The target is an HPr domain-containing protein from Lachnospiraceae.

Target sequence: METVKISIPDSEAVNDFVNKTSSFSFDLNLGRGSRIVDAKSFLGVLFLGIGNVCDLSAPKEYMHLVEEKLGEYVVKSASKAS

Starting antibody, heavy-chain and light-chain variable domains, each numbered sequentially: VH: QVQLKESGPGLVAPSQSLSITCTVSGFSLTSHDVNWVRQPPGKGLEWLGMIFAFGVTAYNSALKSRLSISKDNSKSQVFLKMNSLHTDDTARYYCARTFRASLDYWGQGTTLTVSS VL: DIQMTQSPASLSASVGETVTITCRASGNIYGLLAWYQQKQGKSPQLLVYYSSKLADGVPSRFSGSGSGTQYSLKINSLQPEDFGSYYCQHRYDPTLTFGGGTKLEIK

A model of the two together, with the target as the first chain:
Amino acid sequence: METVKISIPDSEAVNDFVNKTSSFSFDLNLGRGSRIVDAKSFLGVLFLGIGNVCDLSAPKEYMHLVEEKLGEYVVKSASKAS
Amino acid sequence: QVQLKESGPGLVAPSQSLSITCTVSGFSLTSHDVNWVRQPPGKGLEWLGMIFAFGVTAYNSALKSRLSISKDNSKSQVFLKMNSLHTDDTARYYCARTFRASLDYWGQGTTLTVSS
Amino acid sequence: DIQMTQSPASLSASVGETVTITCRASGNIYGLLAWYQQKQGKSPQLLVYYSSKLADGVPSRFSGSGSGTQYSLKINSLQPEDFGSYYCQHRYDPTLTFGGGTKLEIK
Repeated sequence: METVKISIPDSEAVNDFVNKTSSFSFDLNLGRGSRIVDAKSFLGVLFLGIGNVCDLSAPKEYMHLVEEKLGEYVVKSASKAS
Repeated sequence: QVQLKESGPGLVAPSQSLSITCTVSGFSLTSHDVNWVRQPPGKGLEWLGMIFAFGVTAYNSALKSRLSISKDNSKSQVFLKMNSLHTDDTARYYCARTFRASLDYWGQGTTLTVSS
Repeated sequence: DIQMTQSPASLSASVGETVTITCRASGNIYGLLAWYQQKQGKSPQLLVYYSSKLADGVPSRFSGSGSGTQYSLKINSLQPEDFGSYYCQHRYDPTLTFGGGTKLEIK
């Protein structure tokens, strides 16, 4: 499992995000601190993720698909590639 | 065309409660979030809180005990209630729509004066 | 909550000059920063979102940049209509915080 940082900035984005995650055949988790929810769960994403920067986890072999389809939600990391 | 318009009482006595209505058009309250922001005369902007499309609310922590935000989706109205008013609450009150962690459309604002 | 420190508080400049306004966050905000222009007696107007994306209808002489905790709004070749107040804003953990504002005045 690998992680990428994401932001789901508003309610319109929650709908779009969950529609996209629900199309994947593999599991995705959304985490913030010690809390983890299913990234395909509308209520989980709404209550954990909206307005916050979260960690999206997916299998390493599928991370390229995550970045392709959900790229608009991937945030710049100040501490990563510079 | 997206529009937001605030309406409120204008003048209120200290210790009383404020009720301001934001009427929106050009978008649905079931798909978009609405924020309340105020600006005291000659001062900067202060975010008060918001209501998400799905009904969850968030508030400025310094003001949370006095604020209540609600809405009526069918009337396209968002409501701000503030209790226990002080003269420091004198300001222009705006409602504004969320777009990508920002506020893309603002109402013209309505002025509240808290005076005895 | 993340604090926003905006500088300078006021700035005098002439038409045709280039100015930069800065906003510093007390913690990493991951580029989730917006800039607003407010003319006297009017509502704020969105200029920039996601630190660098121009809102619809905003002239290209405006540009935003930054990452981490440091962000800037640059206005190239100032026009008479650019004078007014400017605010930065971030959103993190559903709250919004505005910077203290910068009043841009004609020299």

Every verdict on binding in what follows rests on a score predicted for the interface, and the structures too are computed; nothing here has been measured.

The first round combines the heavy-chain mutation S31Y (CDR-H1) with the light-chain mutation P94W (CDR-L3). It scores level with the parent, the starting design, which is kept. Heavy-chain Tyr31 touches the target's Ser11 and Glu12 as lightly as Ser31 did. Light-chain Trp94 gains packing against target Phe47 and Ile50, where Pro94 only grazed Gly51 and Asn52. Elsewhere, heavy-chain Ala53 loses its backbone hydrogen bond to Ser11 and heavy-chain Arg100 its salt bridge with Glu12, losses that may offset the new aromatic contact.

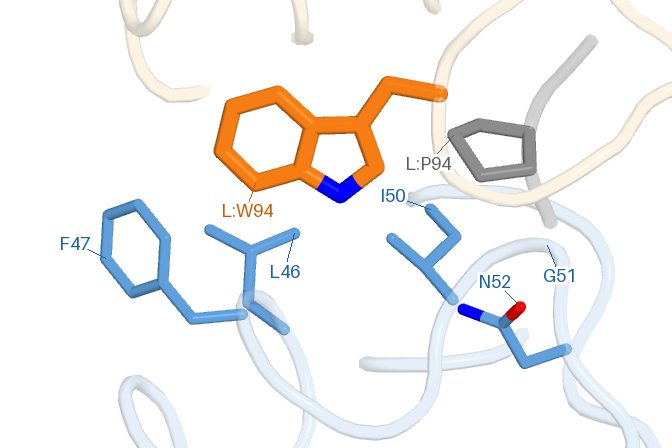
Light-chain P94W, with the old side chain in gray, the new one in orange and target residues Leu46, Phe47, Ile50, Gly51 and Asn52 in blue. Each close-up shows one of several predicted models, with close polar atoms joined by dashes; a bond that most other predictions lack is treated as absent in the text.

Round two takes heavy-chain S31K and D33N, both in CDR-H1, with light-chain Y30F in CDR-L1. The calculation strongly disfavors the set, and the parent stays. In the parent, the side chain of heavy-chain Asp33 hydrogen-bonds to Ser11, including its backbone, while light-chain Tyr30 packs on target Lys5, Val53 and Val75. The variant has no reliable predicted placement, so its contacts cannot be read. Asn33 is similar in size to Asp but uncharged, which may weaken the hold on Ser11; the three mutations cannot be separated.

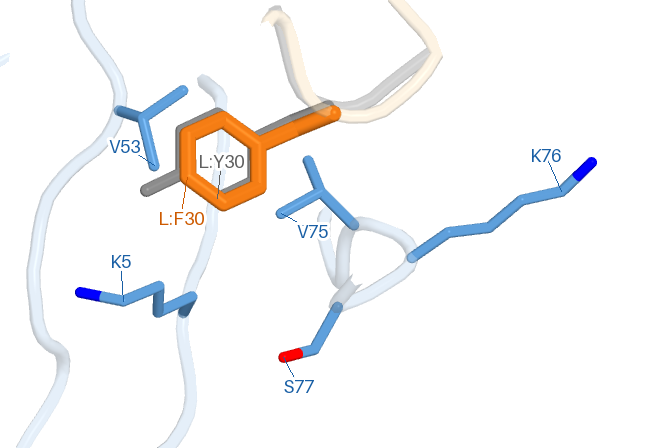
Light-chain Y30F, laid onto the earlier design's pose, near target Lys5, Val53, Val75, Lys76 and Ser77.

In round three the heavy-chain mutations H32N (CDR-H1), F52H (CDR-H2) and A101Y (CDR-H3) join light-chain Y30E. The predicted effect is strongly negative, and the parent is unchanged. Heavy-chain Phe52 had packed on target Ile50, while His32 and Ala101 made only passing contact with Glu12 and Pro9. Again the model finds no trustworthy arrangement. One plausible factor is light-chain Glu30, which could attract Lys5 but has no aromatic ring to cover the two valines.

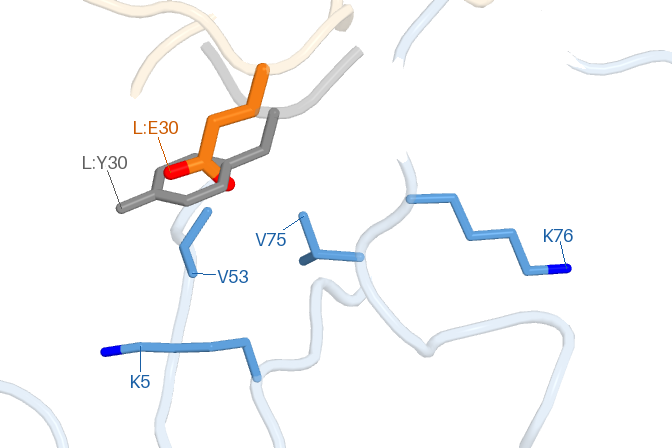
Light-chain Y30E beside target Lys5, Val53, Val75 and Lys76.

Round four pairs two light-chain mutations, S52D in CDR-L2 and P94N in CDR-L3. The pair scores above the parent, so both are carried forward. Ser52 had only brushed target Lys76; Asp52 forms a salt bridge with it, and neighboring light-chain Ser51 gains a hydrogen bond to the same lysine. Asn94 stays in light contact with Ile50, Gly51 and Asn52. Heavy-chain His32 also picks up a hydrogen bond and packing with Glu12. Opposite charges at Lys76 probably help, though the two mutations were not tested apart.

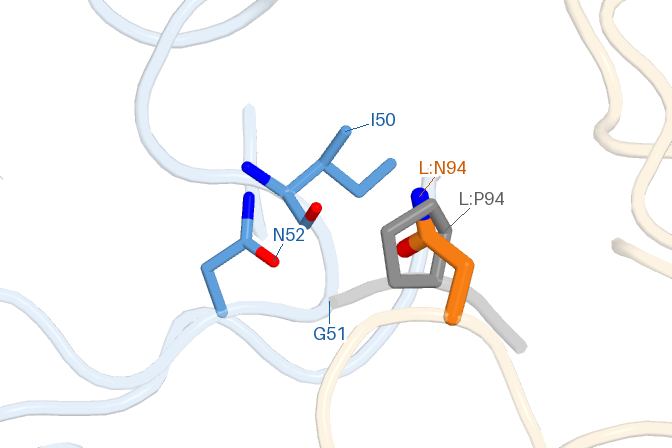
Light-chain P94N near target Ile50, Gly51 and Asn52.

Round five applies heavy-chain F52Y and V56I, both in CDR-H2, and light-chain T95Q in CDR-L3. Predicted affinity increases, and all three mutations enter the parent. Tyr52 keeps the packing on Ile50 that Phe52 had. Val56 had no steady contact, whereas Ile56 packs on target Leu46 and Phe47; its larger hydrophobic side chain is a likely contributor. Light-chain residue 95 touches nothing steadily before or after, so its share is unclear.

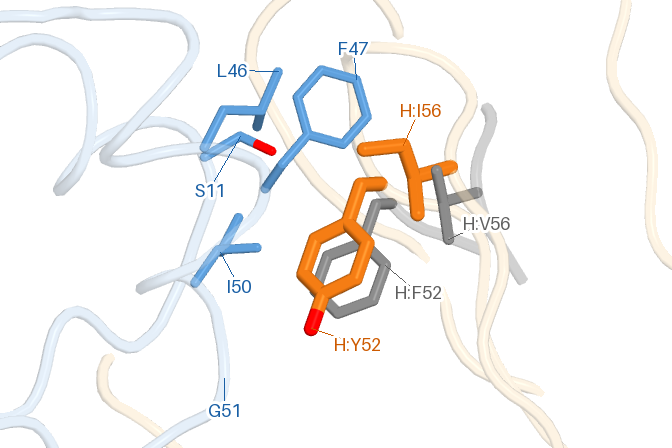
Heavy-chain F52Y and V56I near target Ser11, Leu46, Phe47, Ile50 and Gly51.

Round six is confined to the light-chain: Y30E in CDR-L1, with Y92F and D93L in CDR-L3. It scores below the parent, which stands. Glu30 only grazes Val53 and Val75, and the backbone hydrogen bond that Tyr30 made with Lys76 is gone. Phe92 no longer packs on Val53, and Leu93 cannot replace the salt bridge between Asp93 and target Arg32. Heavy-chain Arg100 gains a salt bridge with Glu12, evidently too little to compensate. Loss of charge at position 93 is one reasonable explanation among several.

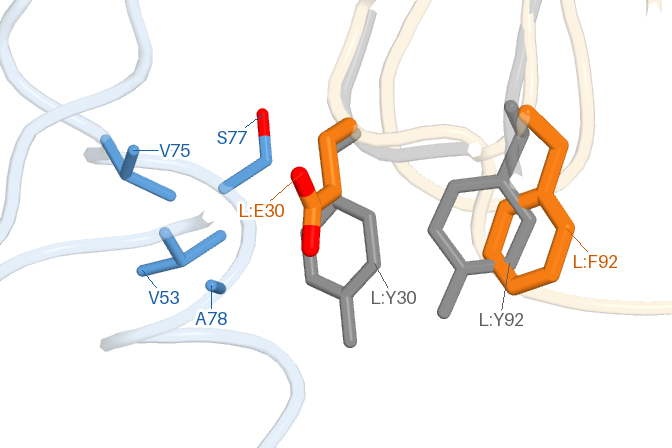
Light-chain Y30E and Y92F, with the old binder laid onto the new pose, near target Val53, Val75, Ser77 and Ala78.

Round seven brings together heavy-chain D33S and light-chain Y50R and D52P, the latter two in CDR-L2. Predicted affinity decreases sharply, and none of them is kept. The parent has Asp33 bonded to Ser11, Asp52 paired with Lys76, and Tyr50 in slight contact with Pro9, Glu72 and Lys76. No dependable pose emerges for the variant. Two of the mutations remove an acidic side chain that was engaged with the target, which may be part of the cost.

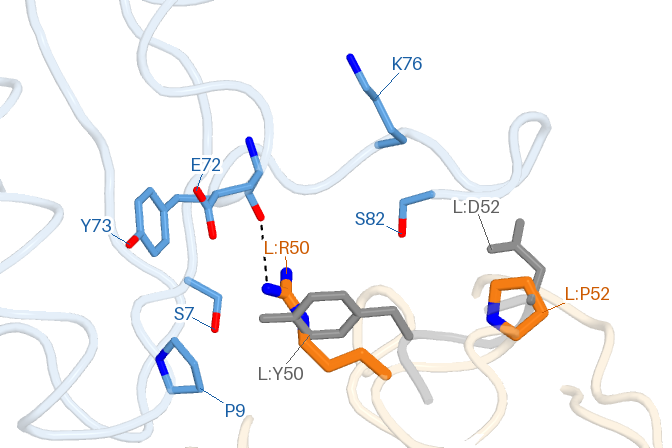
Light-chain Y50R and D52P near target Ser7, Pro9, Glu72, Tyr73, Lys76 and Ser82.

Heavy-chain A53P (CDR-H2) is combined in round eight with light-chain Y30L and R91H (CDR-L3). The set scores far below the parent, which remains in place. Before the change, the backbone of Ala53 hydrogen-bonds to Ser11, and the side chain of light-chain Arg91 bonds to the backbone of target Pro9. The new contacts cannot be trusted. Proline stiffens the chain exactly where the backbone does the bonding, a possible problem, but Y30L and R91H may contribute as well.

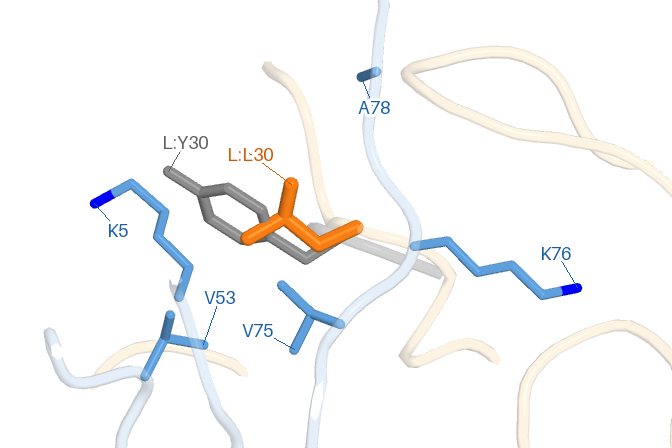
Light-chain Y30L near target Lys5, Val53, Val75, Lys76 and Ala78.

Four mutations make up round nine: heavy-chain Y52R, and light-chain N28F (CDR-L1), Y30V and N94L. The calculation disfavors them by a wide margin; the parent is retained. Tyr52 had packed on Ile50, Asn28 had grazed Ala78, and Asn94 had shared a backbone hydrogen bond with Gly51. With the variant's position uncertain, only the chemistry offers a hint: Arg52 would set a charged group against hydrophobic Ile50.

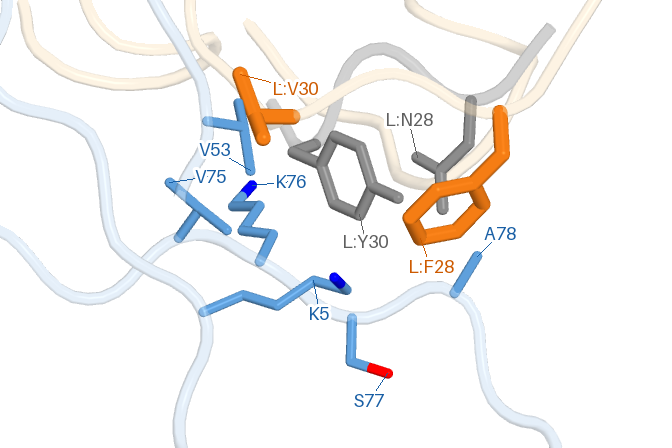
Light-chain Y30V and N28F, laid onto the earlier design's pose, near target Lys5, Val53, Val75, Lys76, Ser77 and Ala78.

Round ten returns to heavy-chain A53P, now with light-chain N28R and Y30G. The predicted effect is again strongly negative, and the parent does not change. The model gives no firm pose from which to read contacts. Gly30 has no side chain at all, so the packing that Tyr30 supplied over Lys5, Val53 and Val75 must go, which probably hurts; Pro53 and Arg28 remain possible causes too.

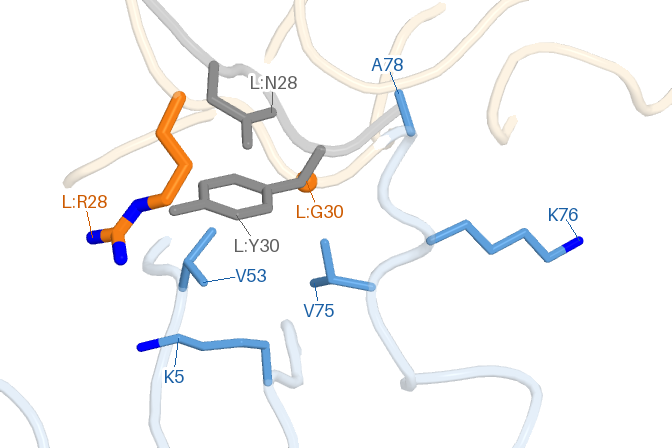
Light-chain Y30G and N28R near target Lys5, Val53, Val75, Lys76 and Ala78.

Round eleven tests heavy-chain A53W and F54Y, both in CDR-H2, together with light-chain N28V. It scores far below the parent, and nothing is carried over. This time contacts can be read, and they look richer: Trp53 keeps the backbone bond to Ser11, adds another hydrogen bond to it and packs on Ser11 and Asn15, while Val28 packs on Ala78. Tyr54 still packs on Phe42 and Leu46 but leaves Ser11. These contacts do not explain so large a drop; the bulk of tryptophan in alanine's place is one suspect.

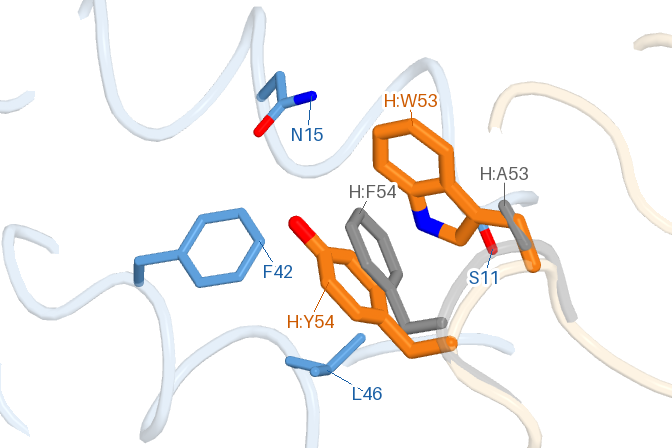
Heavy-chain F54Y and A53W near target Ser11, Asn15, Phe42 and Leu46.

Heavy-chain S31K and F54Y form round twelve. The score is essentially unchanged, so the parent is kept. Lys31 touches Ser11 and Glu12 as lightly as serine did, and Tyr54 packs on Ser11, Phe42 and Leu46 just as Phe54 does. Only the hydrogen bond from heavy-chain His32 to Glu12 disappears. The aromatic ring, common to Phe and Tyr, seems to be what matters at position 54. Neither mutation therefore looks like the main cause of the earlier losses in which it took part.

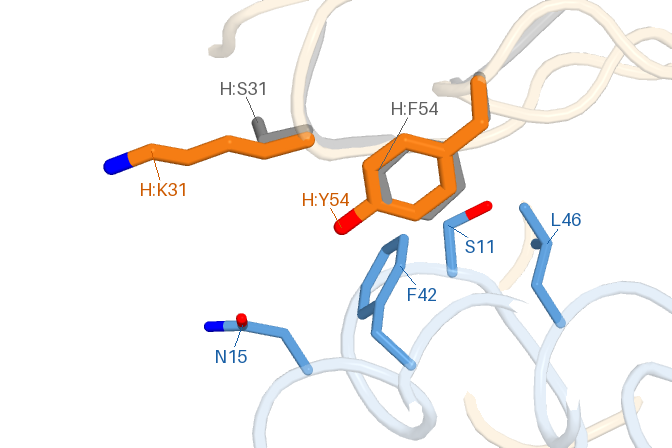
Heavy-chain F54Y and S31K near target Ser11, Asn15, Phe42 and Leu46.

Round thirteen joins heavy-chain H32Y and T98S (CDR-H3) to light-chain R91N and D93N. Predicted affinity decreases, and the parent holds. Tyr32 still packs on Glu12 but loses the hydrogen bond, and Ser98 only skims Asp10, on which Thr98 had packed. Asn91 drops the bond to the Pro9 backbone. Asn93 gains a backbone hydrogen bond with Gly51 but, being neutral, cannot keep the salt bridge with Arg32, a likely part of the loss.

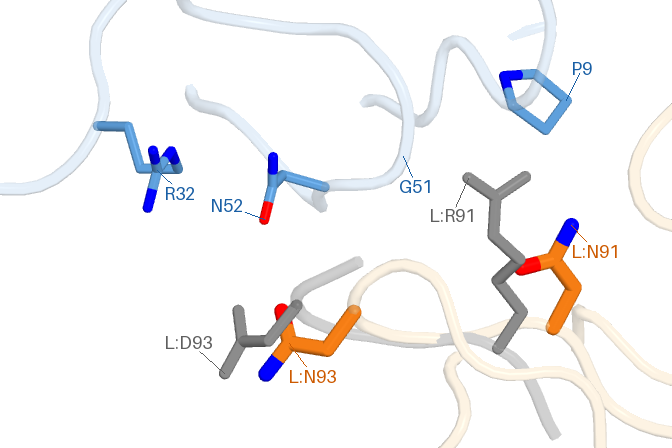
Light-chain D93N and R91N near target Pro9, Arg32, Gly51 and Asn52.

In round fourteen, heavy-chain S31G accompanies light-chain Y50G and R91N. The calculation disfavors the combination, and the parent stays. Gly31 still lies lightly against Ser11 and Glu12, but neighboring His32 loses both its hydrogen bond to Glu12 and its packing there. Gly50 retains only a faint touch on Lys76. Asn91 once more lacks the bond to Pro9, perhaps because it is shorter than arginine, although the other two mutations could equally be responsible.

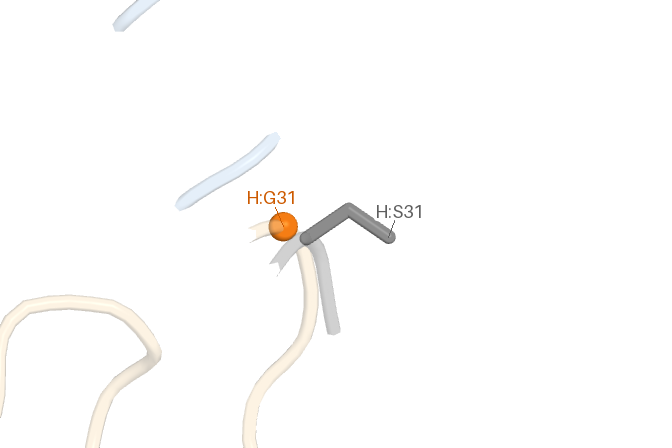
Heavy-chain S31G, with no target residue close enough to be drawn.

Round fifteen sets heavy-chain S31K, H32K and R100K (CDR-H3) beside light-chain Y92V. The group scores above the parent, and all four mutations are adopted. Lys32 packs on Glu12 and forms a salt bridge with it, where His32 had a hydrogen bond. Lys100 keeps the backbone bond to Asp10 but gives up arginine's salt bridges with Asp10 and Glu72. Val92 only brushes Gly51 and Val53, and the light-chain contacts of Arg91 with Pro9 and Asp93 with Arg32 are lost. The positive charge facing Glu12 is the likeliest benefit, though no mutation was isolated.

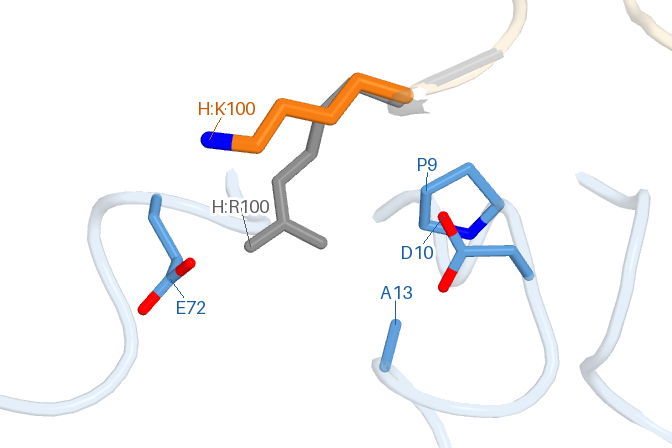
Heavy-chain R100K near target Pro9, Asp10, Ala13 and Glu72.

Round sixteen introduces heavy-chain D33H and A53L with light-chain D52P. The predicted effect is strongly negative, and the parent is kept. Asp33 had bonded to Ser11 despite sitting close to the like charge of Asp10, and the backbone of Ala53 had bonded to Ser11 as well. Asp52 no longer had a steady contact in this parent. The variant's pose is unreliable; since two of its mutations fall on residues that hold Ser11, disruption there is a fair guess.

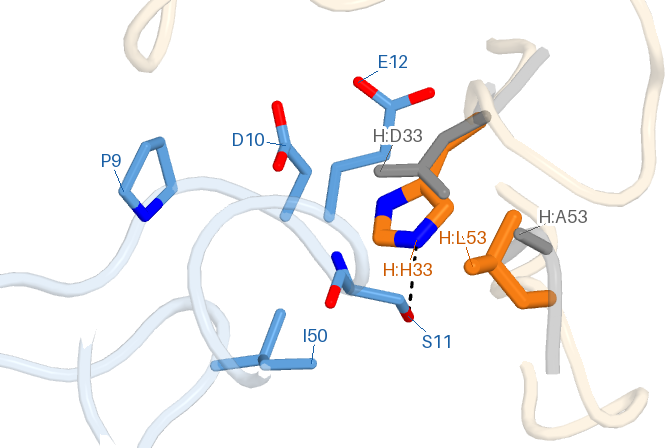
Heavy-chain D33H and A53L near target Pro9, Asp10, Ser11, Glu12 and Ile50.

The best design overall is therefore the one from round fifteen. It carries heavy-chain S31K, H32K, F52Y, V56I and R100K and light-chain S52D, Y92V, P94N and T95Q, and it scores far above the starting antibody, with a confidently predicted interface.

Best design, heavy-chain and light-chain: VH: QVQLKESGPGLVAPSQSLSITCTVSGFSLTKKDVNWVRQPPGKGLEWLGMIYAFGITAYNSALKSRLSISKDNSKSQVFLKMNSLHTDDTARYYCARTFKASLDYWGQGTTLTVSS VL: DIQMTQSPASLSASVGETVTITCRASGNIYGLLAWYQQKQGKSPQLLVYYSDKLADGVPSRFSGSGSGTQYSLKINSLQPEDFGSYYCQHRVDNQLTFGGGTKLEIK

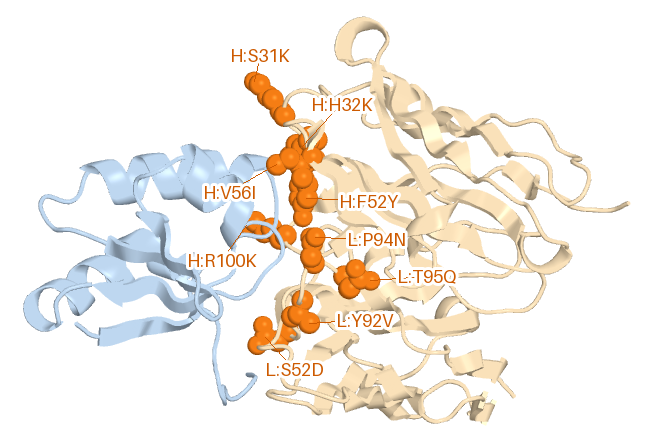
The whole final complex, with the target in pale blue, the binder in pale orange and the side chains that differ from the start as orange spheres.

Taken together, the predictions favor a binder that meets this target with distinct chemistry in each region. Around Ser11 they favor heavy-chain Asp33 and a small Ala53: Asn, Ser and His at 33, and Pro, Trp and Leu at 53, all appear only in heavily losing sets. Against the hydrophobic patch of Phe42, Leu46, Phe47 and Ile50, they favor an aromatic residue at heavy-chain 54, where Phe and Tyr seem interchangeable, Phe or Tyr at 52 rather than His or Arg, and Ile at 56. Facing Glu12, lysine at heavy-chain 32 looks better suited than Asn or Tyr, while position 31 appears tolerant.

On the light-chain, Tyr30 covers Lys5, Val53 and Val75, and every set replacing it, with Phe, Glu, Leu, Val or Gly, loses. Asn94 belongs to a gaining set, Trp94 to a neutral one and Leu94 to a losing one. Asp52 arrived with a gain and a salt bridge to Lys76, but that contact is absent from the best design; proline there appears only in heavy losses. Changes at Arg91 and Asp93 accompany losses, yet the best design does without their earlier contacts, so their importance remains open.

What to avoid, on this evidence, is bulk or proline at heavy-chain 53, loss of the acid at 33, charge against Ile50, and loss of the tyrosine at light-chain 30. Most of these mutations were tried only in combination, so each is a lead for single-mutation tests rather than a settled rule.